The target is the hydrogenase maturation factor HybG, and the binder is a nanobody; residues are numbered sequentially along each chain as shown.

Target sequence: MCIAWPMRLLEILPDHYGVAELDGVRRRVGLRLLSEVKVGDYVLVHAGYAIEKIDSAEAVTQLEILAELKAGVVKRA

Starting nanobody sequence: QVQLVESGGGSVQAGGSLRLSCAASGYIPSGGIMAWFRQAPGKGDERVAVILVGEPYTNYADSVKGRFTISQDNAKNTVYLQMNSLKPEDTALYYCASLGEPTPGKPKINWGQGTQVTVSS

This is the structural model for those sequences.
């Protein structure tokens, strides 16, 4: 499964593009699959496209999981 | 690039069902993005549903959630849109798209020509 990355939308550009950020890294993303987005929204990005808008609570959860994987930390019960 | 041909459109009364097909002429790799869009007369495009080929991810516009189902048959290189509980507001030209991987940041979108769906009250 290709993992979709939660990113925060920083800028709306013409022609169904935007600028999104993860971990301080900005990248251009396609917005053609989303109907309503605004700056500050969180989106899941797959293969250069935002495929879903997600709420901030879900985004925080997904970002916490991603940070744990990058750090190699396994949470203990 | 992949060529897309839609079929299954037609006229149906409100409350009815239709199944649209989007046949791809070539292989779509696992993780590829396929989508259904629709355009009603005098309105802009609306993304109806998204599927990731070979993966369990799907997503729907709020206007069709619970009534429409996107699915795939990988052996036939085909994506389907099952449309149930149709409303006159669903009347539109329905077309599918294959969204190619962006490099270098210029993603290619392959559009089908569309199939007409007309829902009478």
């Amino acid at each position: 499964m290709c993992i979709a990355w939660p990113m925060r939308l920083l800028e709306i550009l013409p022609d169904h593009y935007g600028v999104a950020e993860l971990d301080g890294v900005r990248r251009r993303v396609g917005l053609r699959l989303l109907s309503e987005v605004k700056v500050g929204d969180y989106v899941l990005v797959h293969a250069g496209y935002a495929i879903e808008k997600i709420d901030s609570a879900e985004a925080v959860t997904q970002l916490e999981i991603l940070a744990e994987l990058k750090a190699g930390v396994v949470k203990r019960a | 690039q992949v060529q897309l041909v839609e079929s299954g459109g037609g006229s149906v009364q409100a409350g009815g069902s239709l199944r649209l097909s989007c046949a791809a002429s070539g292989y779509i790799p696992s993780g590829g993005i396929m989508a259904w869009f629709r355009q009603a007369p005098g309105k802009g495009d609306e993304r109806v549903a998204v599927i990731l080929v070979g993966e369990p991810y799907t997503n729907y516009a709020d206007s069709v959630k619970g009534r429409f189902t996107i699915s795939q048959d990988n052996a036939k290189n085909t994506v389907y849109l099952q449309m149930n509980s149709l409303k006159p507001e669903d009347t539109a030209l329905y077309y599918c798209a294959s969204l190619g991987e962006p490099t270098p940041g210029k993603p290619k979108i392959n559009w089908g020509q569309g199939t007409q769906v007309t829902v009478s009250s």

Every structure and every outcome below is computed, and no laboratory measurement of binding enters the account.

### Variant 1: G31L/Y57R

The first variant changes Gly31 in CDR1 to leucine and Tyr57 in CDR2 to arginine. Together the changes are predicted to be harmful, so the parent sequence stands. In the parent, binder Tyr57 lies against target Ile51 and hydrogen-bonds to target Glu52. Arg57 forms a salt bridge with Glu52 but no longer covers Ile51. Leu31 keeps the backbone hydrogen bond to target His46 and adds a contact with Cys2. One plausible reason for the loss is that a charge pair does not replace aromatic packing on Ile51, although the pairing leaves the share of each change open.

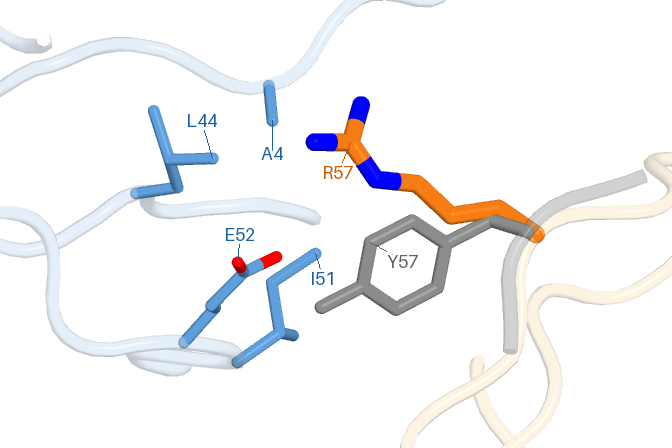
Y57R in close-up, with the old side chain in gray, the new one in orange and target residues Ala4, Leu44, Ile51 and Glu52 in blue. The close-ups each come from a single predicted structure, whose polar contacts are dashed; only those that persist from model to model count as bonds in the text.

### Variant 2: Y57D

Here Tyr57 alone becomes aspartate. The predicted effect is strongly negative, and the change is not kept. The tyrosine's packing on target Ile51 and its hydrogen bond to target Glu52 are both at stake, and the model cannot place the variant reliably enough to show what Asp57 does instead. Charge offers a likely explanation: aspartate would bring a second negative group towards Glu52, while giving up the aromatic ring that covers Ile51.

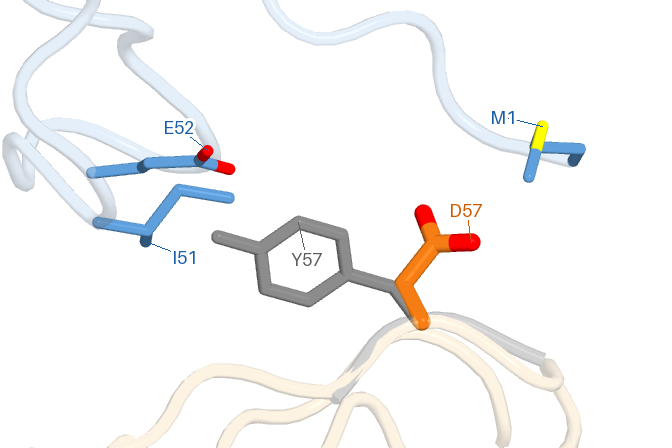
Y57D laid onto the earlier design's pose, near target residues Met1, Ile51 and Glu52.

### Variant 3: I109Y

Ile109, near the end of CDR3, becomes tyrosine. This is predicted to be harmful, and isoleucine stays in the parent sequence. In the parent, Ile109 rests against target Arg32. Tyr109 keeps that contact and reaches target Tyr49 as well, while binder Lys106 gains packing on Tyr17 and Lys108 a backbone hydrogen bond to Tyr49. The modelled contacts therefore increase even as the prediction worsens, and they do not explain the result.

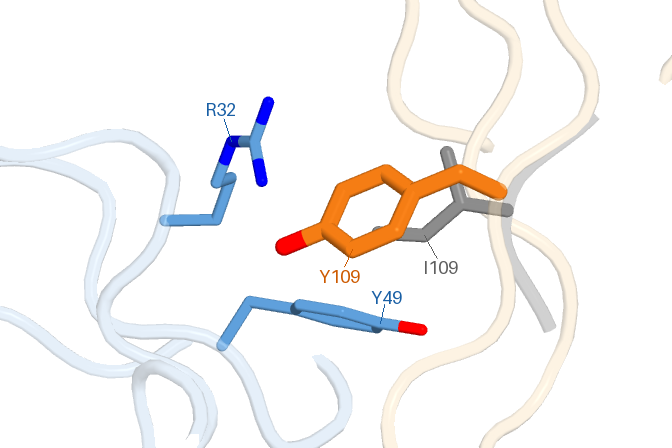
I109Y in close-up, with target residues Arg32 and Tyr49.

### Variant 4: L52K

In CDR2, Leu52 is replaced by lysine. The change is predicted to be severely harmful, and the parent sequence is unchanged. Leu52 normally sits against target His46. With lysine the complex has no reliable modelled arrangement, so the fate of that contact is unknown. The probable difficulty is polarity: a charged side chain is poorly suited to a place where an oily one packs.

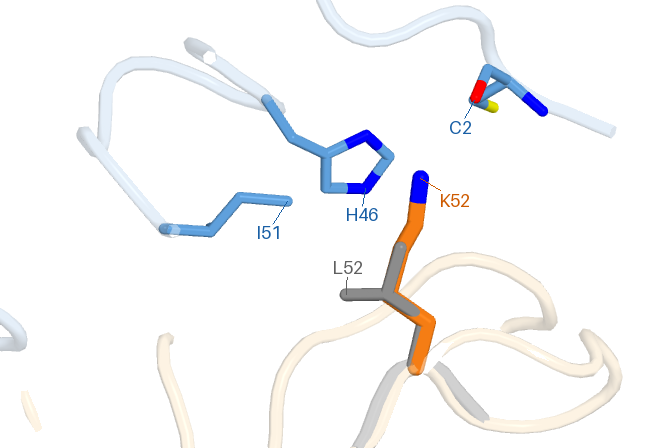
L52K laid onto the earlier design's pose, with target residues Cys2, His46 and Ile51.

### Variant 5: L99F

Leu99, at the start of CDR3, becomes phenylalanine. This change is predicted to be helpful, and it passes into the parent sequence. Leu99 packs against target Leu33 and Tyr49; Phe99 keeps both and adds Arg32. Elsewhere, binder Glu55 comes into contact with target Cys2. The larger aromatic side chain probably helps by covering more of the target surface while remaining nonpolar.

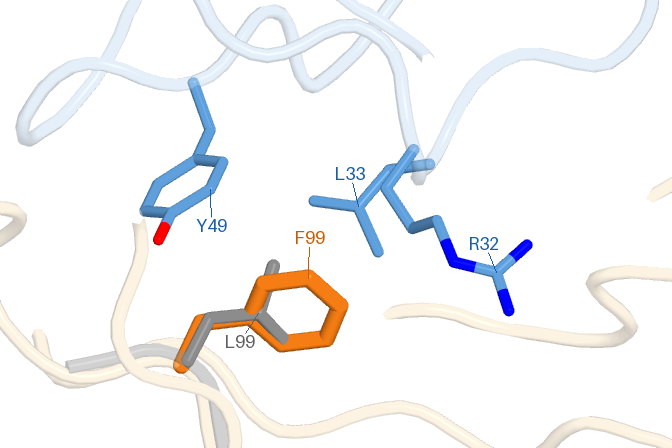
L99F in close-up, with target residues Arg32, Leu33 and Tyr49.

### Variant 6: A35P/Y57W/N59L

Three changes come together: Ala35 in CDR1 to proline, and Tyr57 and Asn59 in CDR2 to tryptophan and leucine. The predicted effect is strongly negative, and none is retained. In the parent, Tyr57 packs on target Ile51 and hydrogen-bonds both to that residue's backbone and to Glu52. Ala35 only grazes Leu33, and Asn59 makes marginal contact with Ile51 and Glu52. The variant's pose is too uncertain to compare contacts. Losing the polar groups of Tyr57 and Asn59 may contribute, but the three changes cannot be separated.

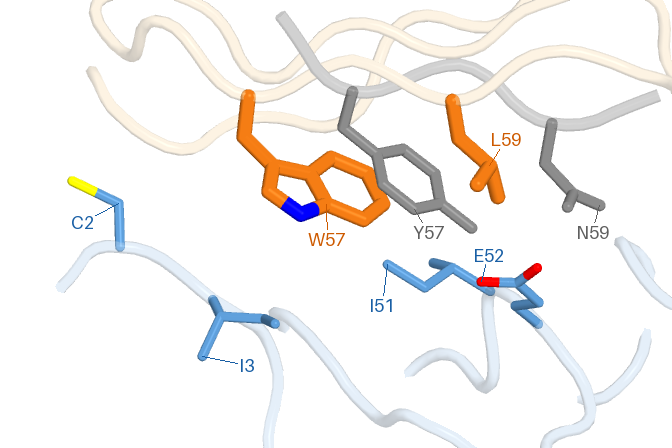
Y57W and N59L in close-up, with target residues Cys2, Ile3, Ile51 and Glu52.

### Variant 7: Y57L

Tyr57 is now changed by itself to leucine. Again the change is predicted to be very harmful, and tyrosine remains. Leu57 still packs on target Ile51 but loses the hydrogen bonds to the Ile51 backbone and to Glu52. Binder Asn59 picks up a hydrogen bond to the Ile51 backbone, which evidently does not compensate in the prediction. Since packing on Ile51 survives, the missing polar group of tyrosine is the likeliest cause.

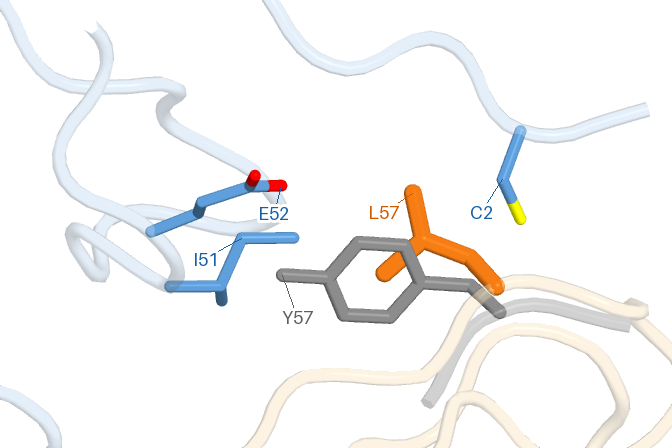
Y57L in close-up, with target residues Cys2, Ile51 and Glu52.

### Variant 8: I33V/N59Q/F99Y

This variant trims Ile33 in CDR1 to valine, lengthens Asn59 in CDR2 to glutamine and turns Phe99 in CDR3 into tyrosine. The combination is predicted to be strongly harmful, leaving the parent sequence as it was. There, Ile33 packs on target Leu33, His46 and Tyr49, while Phe99 covers Arg32, Leu33 and Tyr49; Asn59 adds little. No dependable pose emerges for the variant. Smaller bulk at position 33 and added polarity at position 99 could both hurt, but neither is isolated.

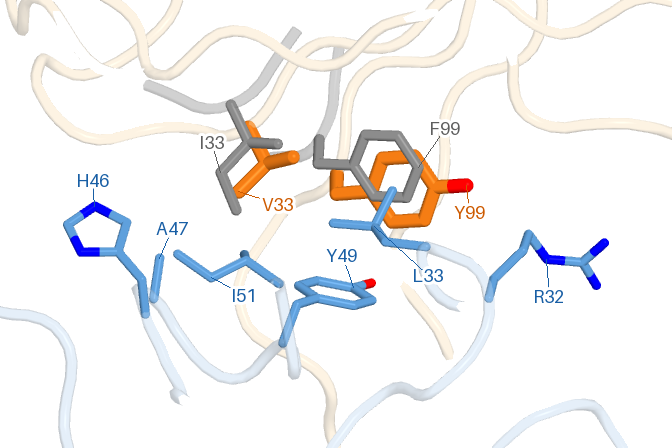
F99Y and I33V in close-up, with target residues Arg32, Leu33, His46, Ala47, Tyr49 and Ile51.

### Variant 9: E55V/N59D

Two CDR2 residues change, Glu55 to valine and Asn59 to aspartate. The pair is predicted to be harmful and is set aside. Glu55 packs on target Met1 and Cys2 and hydrogen-bonds to the Cys2 backbone; Val55 makes no lasting contact. Asp59 rests against target Glu52, and Tyr57 loses its hydrogen bond to the Ile51 backbone. Repulsion between the negative charges of Asp59 and Glu52 is a reasonable suspect, alongside the lost contacts of Glu55.

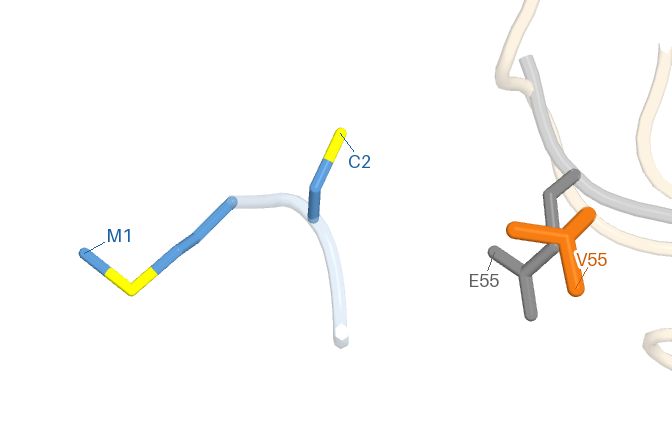
E55V in close-up, with target residues Met1 and Cys2.

### Variant 10: G32A/P107L

Gly32 in CDR1 becomes alanine, and Pro107 in CDR3 becomes leucine. Together they are predicted to be helpful, and both enter the parent sequence. Position 32 touches nothing on the target before or after. Pro107 packs on target Tyr17 and Tyr49; Leu107 keeps both, adds His16 and gains a backbone hydrogen bond to Tyr17. Binder Leu52 and Glu55 now reach Ile3, though Glu55 leaves Cys2 and Phe37 leaves Arg32. The broader nonpolar contact of Leu107 is a likely source of the gain, but Ala32 could also contribute indirectly.

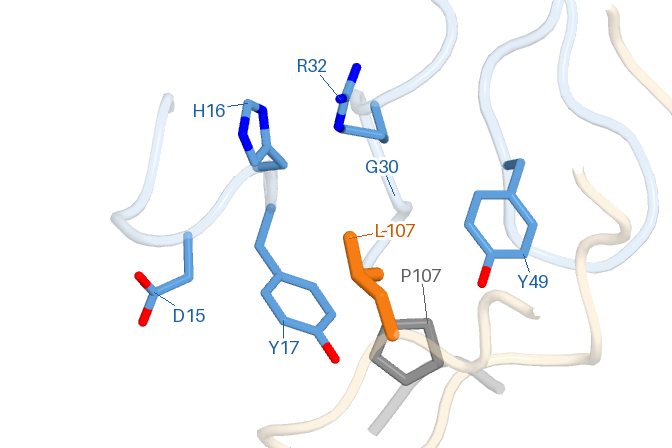
P107L in close-up, with target residues Asp15, His16, Tyr17, Gly30, Arg32 and Tyr49.

### Variant 11: G31M/I109Y

Gly31 becomes methionine while Ile109 again becomes tyrosine. The predicted effect is negative, and neither change is adopted. Gly31 loses its backbone hydrogen bond to target His46, and Met31 puts nothing in its place. Tyr109 no longer holds the contact that Ile109 makes with target Arg32. Gains by Leu52 on Ile51 and by Leu107 on Gly30 do not offset this in the prediction. The lost contacts fit the outcome, without showing which change matters more.

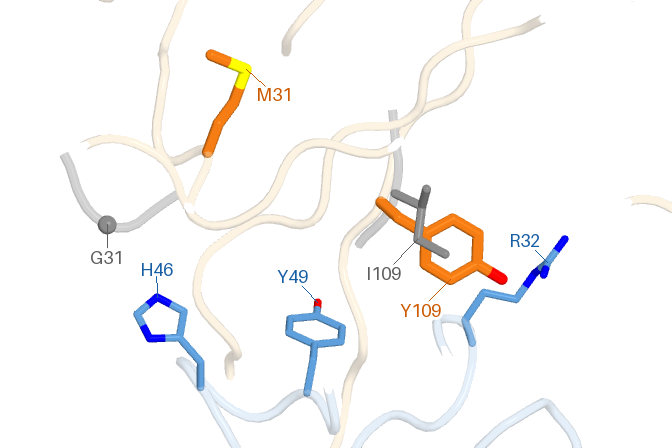
I109Y and G31M in close-up, with target residues Arg32, His46 and Tyr49.

### Variant 12: S30H/G31I/G100S

Ser30 and Gly31 in CDR1 become histidine and isoleucine, and Gly100 in CDR3 becomes serine. The trio is predicted to be helpful and is carried forward whole. His30 and Ile31 make no steady contact with the target, and the Gly31 backbone hydrogen bond to His46 disappears. Ser100 preserves the backbone hydrogen bond to target Tyr49. Phe37 regains Arg32, Leu52 reaches Ile51 and Leu107 reaches Val29, whereas Pro102 loses Gly48 and Tyr49. With gains and losses mixed, the contacts do not identify a cause.

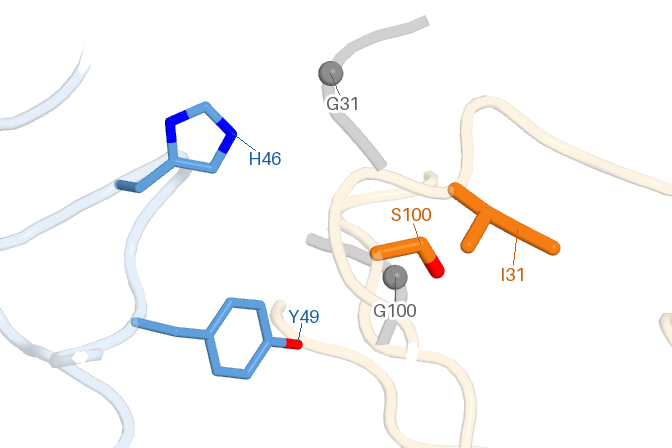
G100S and G31I in close-up, with target residues His46 and Tyr49.

### Variant 13: L52D/F99R/L107H

Three nonpolar residues become polar or charged: Leu52 in CDR2 to aspartate, and Phe99 and Leu107 in CDR3 to arginine and histidine. This is predicted to be very harmful, and the parent sequence stays. Its Leu52 packs on target Ile3, His46 and Ile51, its Phe99 on Leu33 and Tyr49, and its Leu107 on Tyr17, Val29, Gly48 and Tyr49. The variant has no trustworthy pose. Polar groups placed in these greasy contacts probably account for the loss, though not in known proportions.

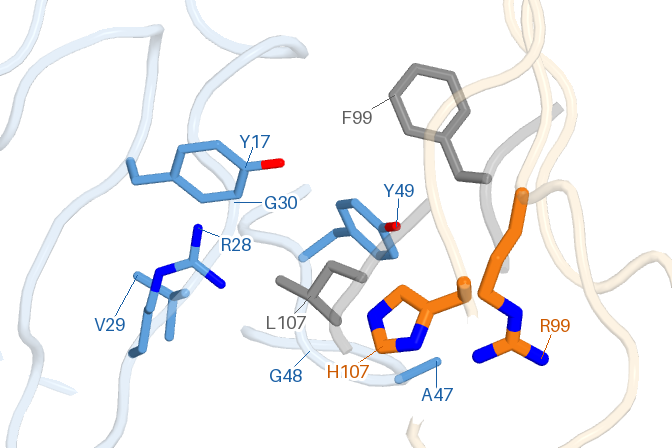
L107H and F99R laid onto the earlier design's pose, with target residues Tyr17, Arg28, Val29, Gly30, Ala47, Gly48 and Tyr49.

### Variant 14: E55F/G105Y

Glu55 in CDR2 becomes phenylalanine, and Gly105 in CDR3 becomes tyrosine. The pair is predicted to be harmless but brings no clear benefit, so the parent sequence is retained. Phe55 keeps the contact with target Ile3 and adds His46, while position 105 merely brushes Arg28 in either form. Binder Glu101 also gains a salt bridge with target Arg27. These extra contacts do not translate into a predicted improvement, and the model gives no clear reason.

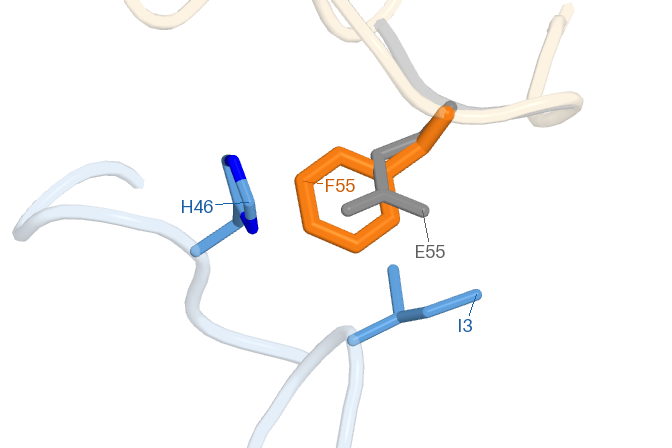
E55F in close-up, with target residues Ile3 and His46.

### Variant 15: L52S/E55V/N59K

All three changes fall in CDR2: Leu52 to serine, Glu55 to valine and Asn59 to lysine. The predicted effect is strongly negative, and none is kept. Ser52 hydrogen-bonds to target His46 but gives up the packing of Leu52 on Ile3, His46 and Ile51. Val55 still touches Ile3, Lys59 packs on Glu52, and Glu101 pairs with Arg27. The loss of nonpolar bulk at position 52 is the most evident deficit, though the other changes may share the blame.

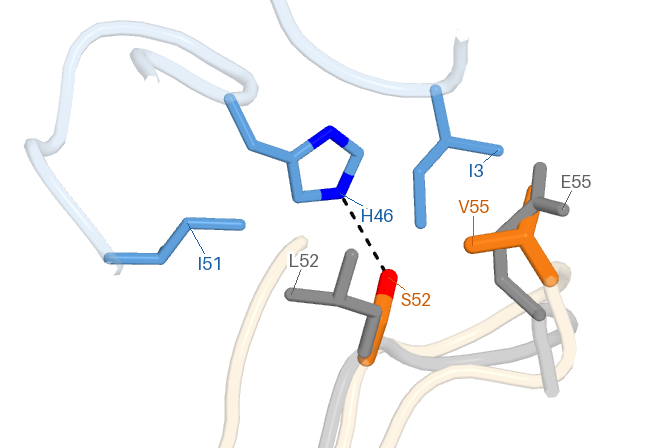
L52S and E55V in close-up, with target residues Ile3, His46 and Ile51.

### Variant 16: F99K/L107F

In CDR3, Phe99 becomes lysine and Leu107 becomes phenylalanine. The variant is predicted to be severely harmful, and the parent sequence is left alone. Phe99 packs on target Leu33 and Tyr49, and Leu107 on Tyr17, Val29, Gly48 and Tyr49; neither replacement can be placed with confidence. A charge at position 99 is a probable problem, but the effect of Phe107 cannot be told apart here.

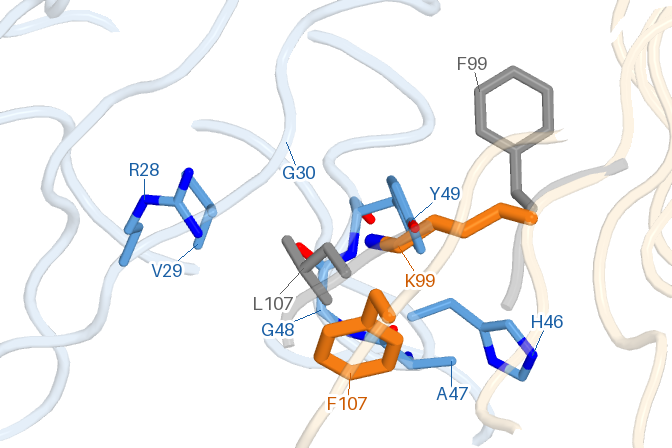
L107F and F99K laid onto the earlier design's pose, with target residues Arg28, Val29, Gly30, His46, Ala47, Gly48 and Tyr49.

### Variant 17: I33W/S100F

Ile33 in CDR1 becomes tryptophan, and Ser100 in CDR3 becomes phenylalanine. Predicted to be strongly harmful, the pair is discarded. Ile33 packs on target Leu33, His46 and Tyr49, and Ser100 makes a backbone hydrogen bond to Tyr49. The variant's contacts cannot be read with confidence. Both new side chains are much larger, so crowding is a sensible guess, with no way to divide it between them.

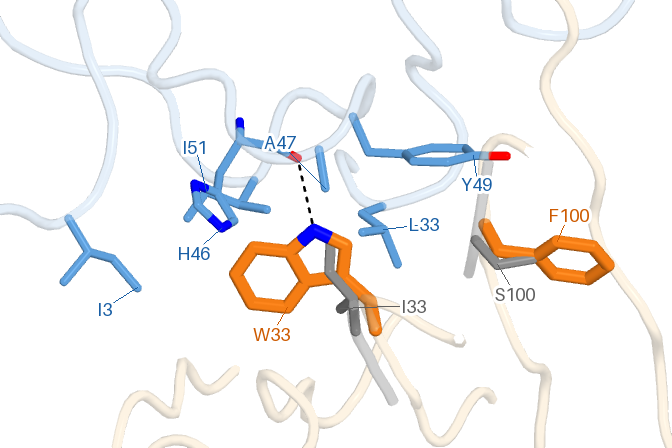
I33W and S100F in close-up, with target residues Ile3, Leu33, His46, Ala47, Tyr49 and Ile51.

### Variant 18: F99L/G105A

Phe99 returns to leucine, and Gly105 becomes alanine. The predicted effect is neutral, and the parent sequence keeps its phenylalanine and glycine. Leu99 packs on target Leu33 and Tyr49, just as Phe99 does. Ala105 has only a fleeting contact with Tyr17. Pro102 regains Gly48 and Tyr49, while Leu107 exchanges Val29 and Gly48 for His16. The nonpolar contact at position 99 persists, which fits the unchanged prediction.

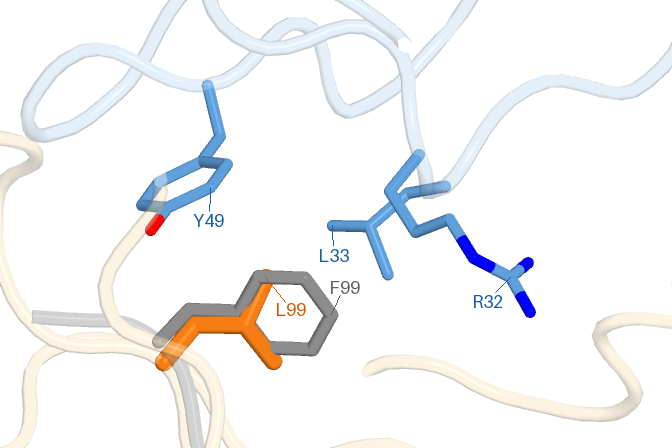
F99L in close-up, with target residues Arg32, Leu33 and Tyr49.

### Variant 19: L52W/L107F

Leu52 in CDR2 becomes tryptophan, and Leu107 in CDR3 becomes phenylalanine. The combination is predicted to be very harmful, and both leucines stay. They pack on Ile3, His46 and Ile51 from position 52, and on Tyr17, Val29, Gly48 and Tyr49 from position 107. No firm pose is available for the replacements. Added aromatic bulk may fit poorly at one or both positions.

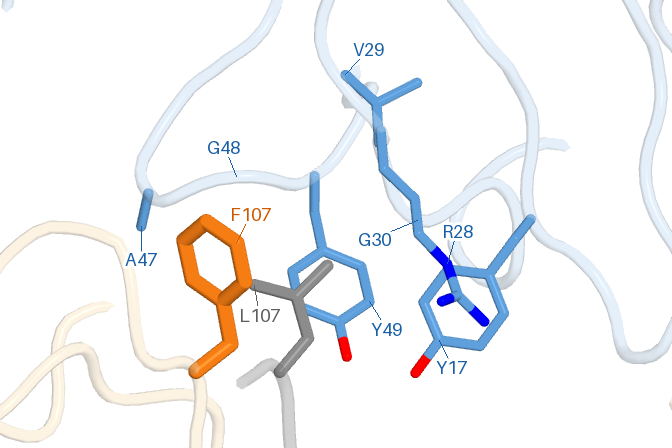
L107F in close-up, with target residues Tyr17, Arg28, Val29, Gly30, Ala47, Gly48 and Tyr49.

### The final sequence

The best design is the parent sequence that emerges from variant 12. It carries S30H, G31I, G32A, L99F, G100S and P107L, and its predicted binding is far better than that of the starting nanobody.

Final nanobody sequence: QVQLVESGGGSVQAGGSLRLSCAASGYIPHIAIMAWFRQAPGKGDERVAVILVGEPYTNYADSVKGRFTISQDNAKNTVYLQMNSLKPEDTALYYCASFSEPTPGKLKINWGQGTQVTVSS

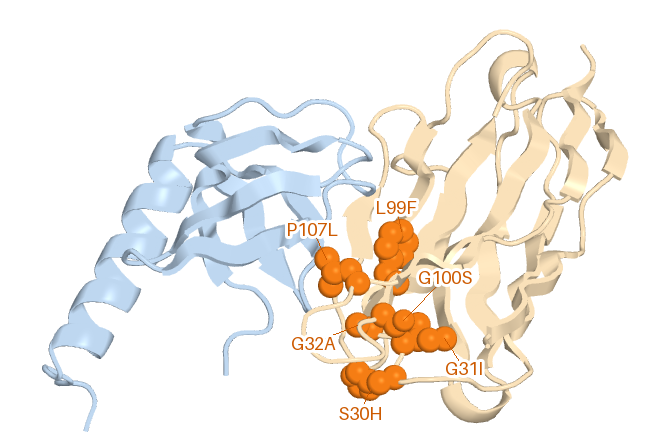
The whole final complex, with the target in pale blue, the binder in pale orange and the side chains that differ from the start as orange spheres.

### What this target wants from a binder

The predictions favor a largely nonpolar binder surface with a few well-placed polar groups. Position 57 gives the clearest lesson. Tyrosine both packs on target Ile51 and hydrogen-bonds to Glu52; aspartate and leucine each fail alone, and arginine and tryptophan fail in combinations.

Position 52 favors leucine against Ile3, His46 and Ile51. Lysine is harmful by itself, and aspartate, serine and tryptophan appear only in harmful combinations. Position 99 favors a nonpolar side chain on Leu33 and Tyr49: phenylalanine helps when introduced alone, and leucine later does about as well alongside G105A. Tyrosine, arginine and lysine there all belong to harmful combinations.

Leucine at position 107 and isoleucine at position 33 also appear well suited, but the evidence comes from joint changes. Isoleucine at position 109 is preferred to tyrosine, for reasons the contacts leave unclear. Around Glu52, added negative charge is best avoided.

The framework contributes contacts that no variant tests: Asp45 pairs with target Arg32, Arg47 hydrogen-bonds to the Leu33 backbone, and Phe37 and Trp111 pack on Arg32. Keeping them is the cautious choice. Positions 55 and 105 seem more tolerant, since E55F/G105Y is predicted to be neutral. Finally, more contacts do not guarantee a better prediction, as I109Y shows.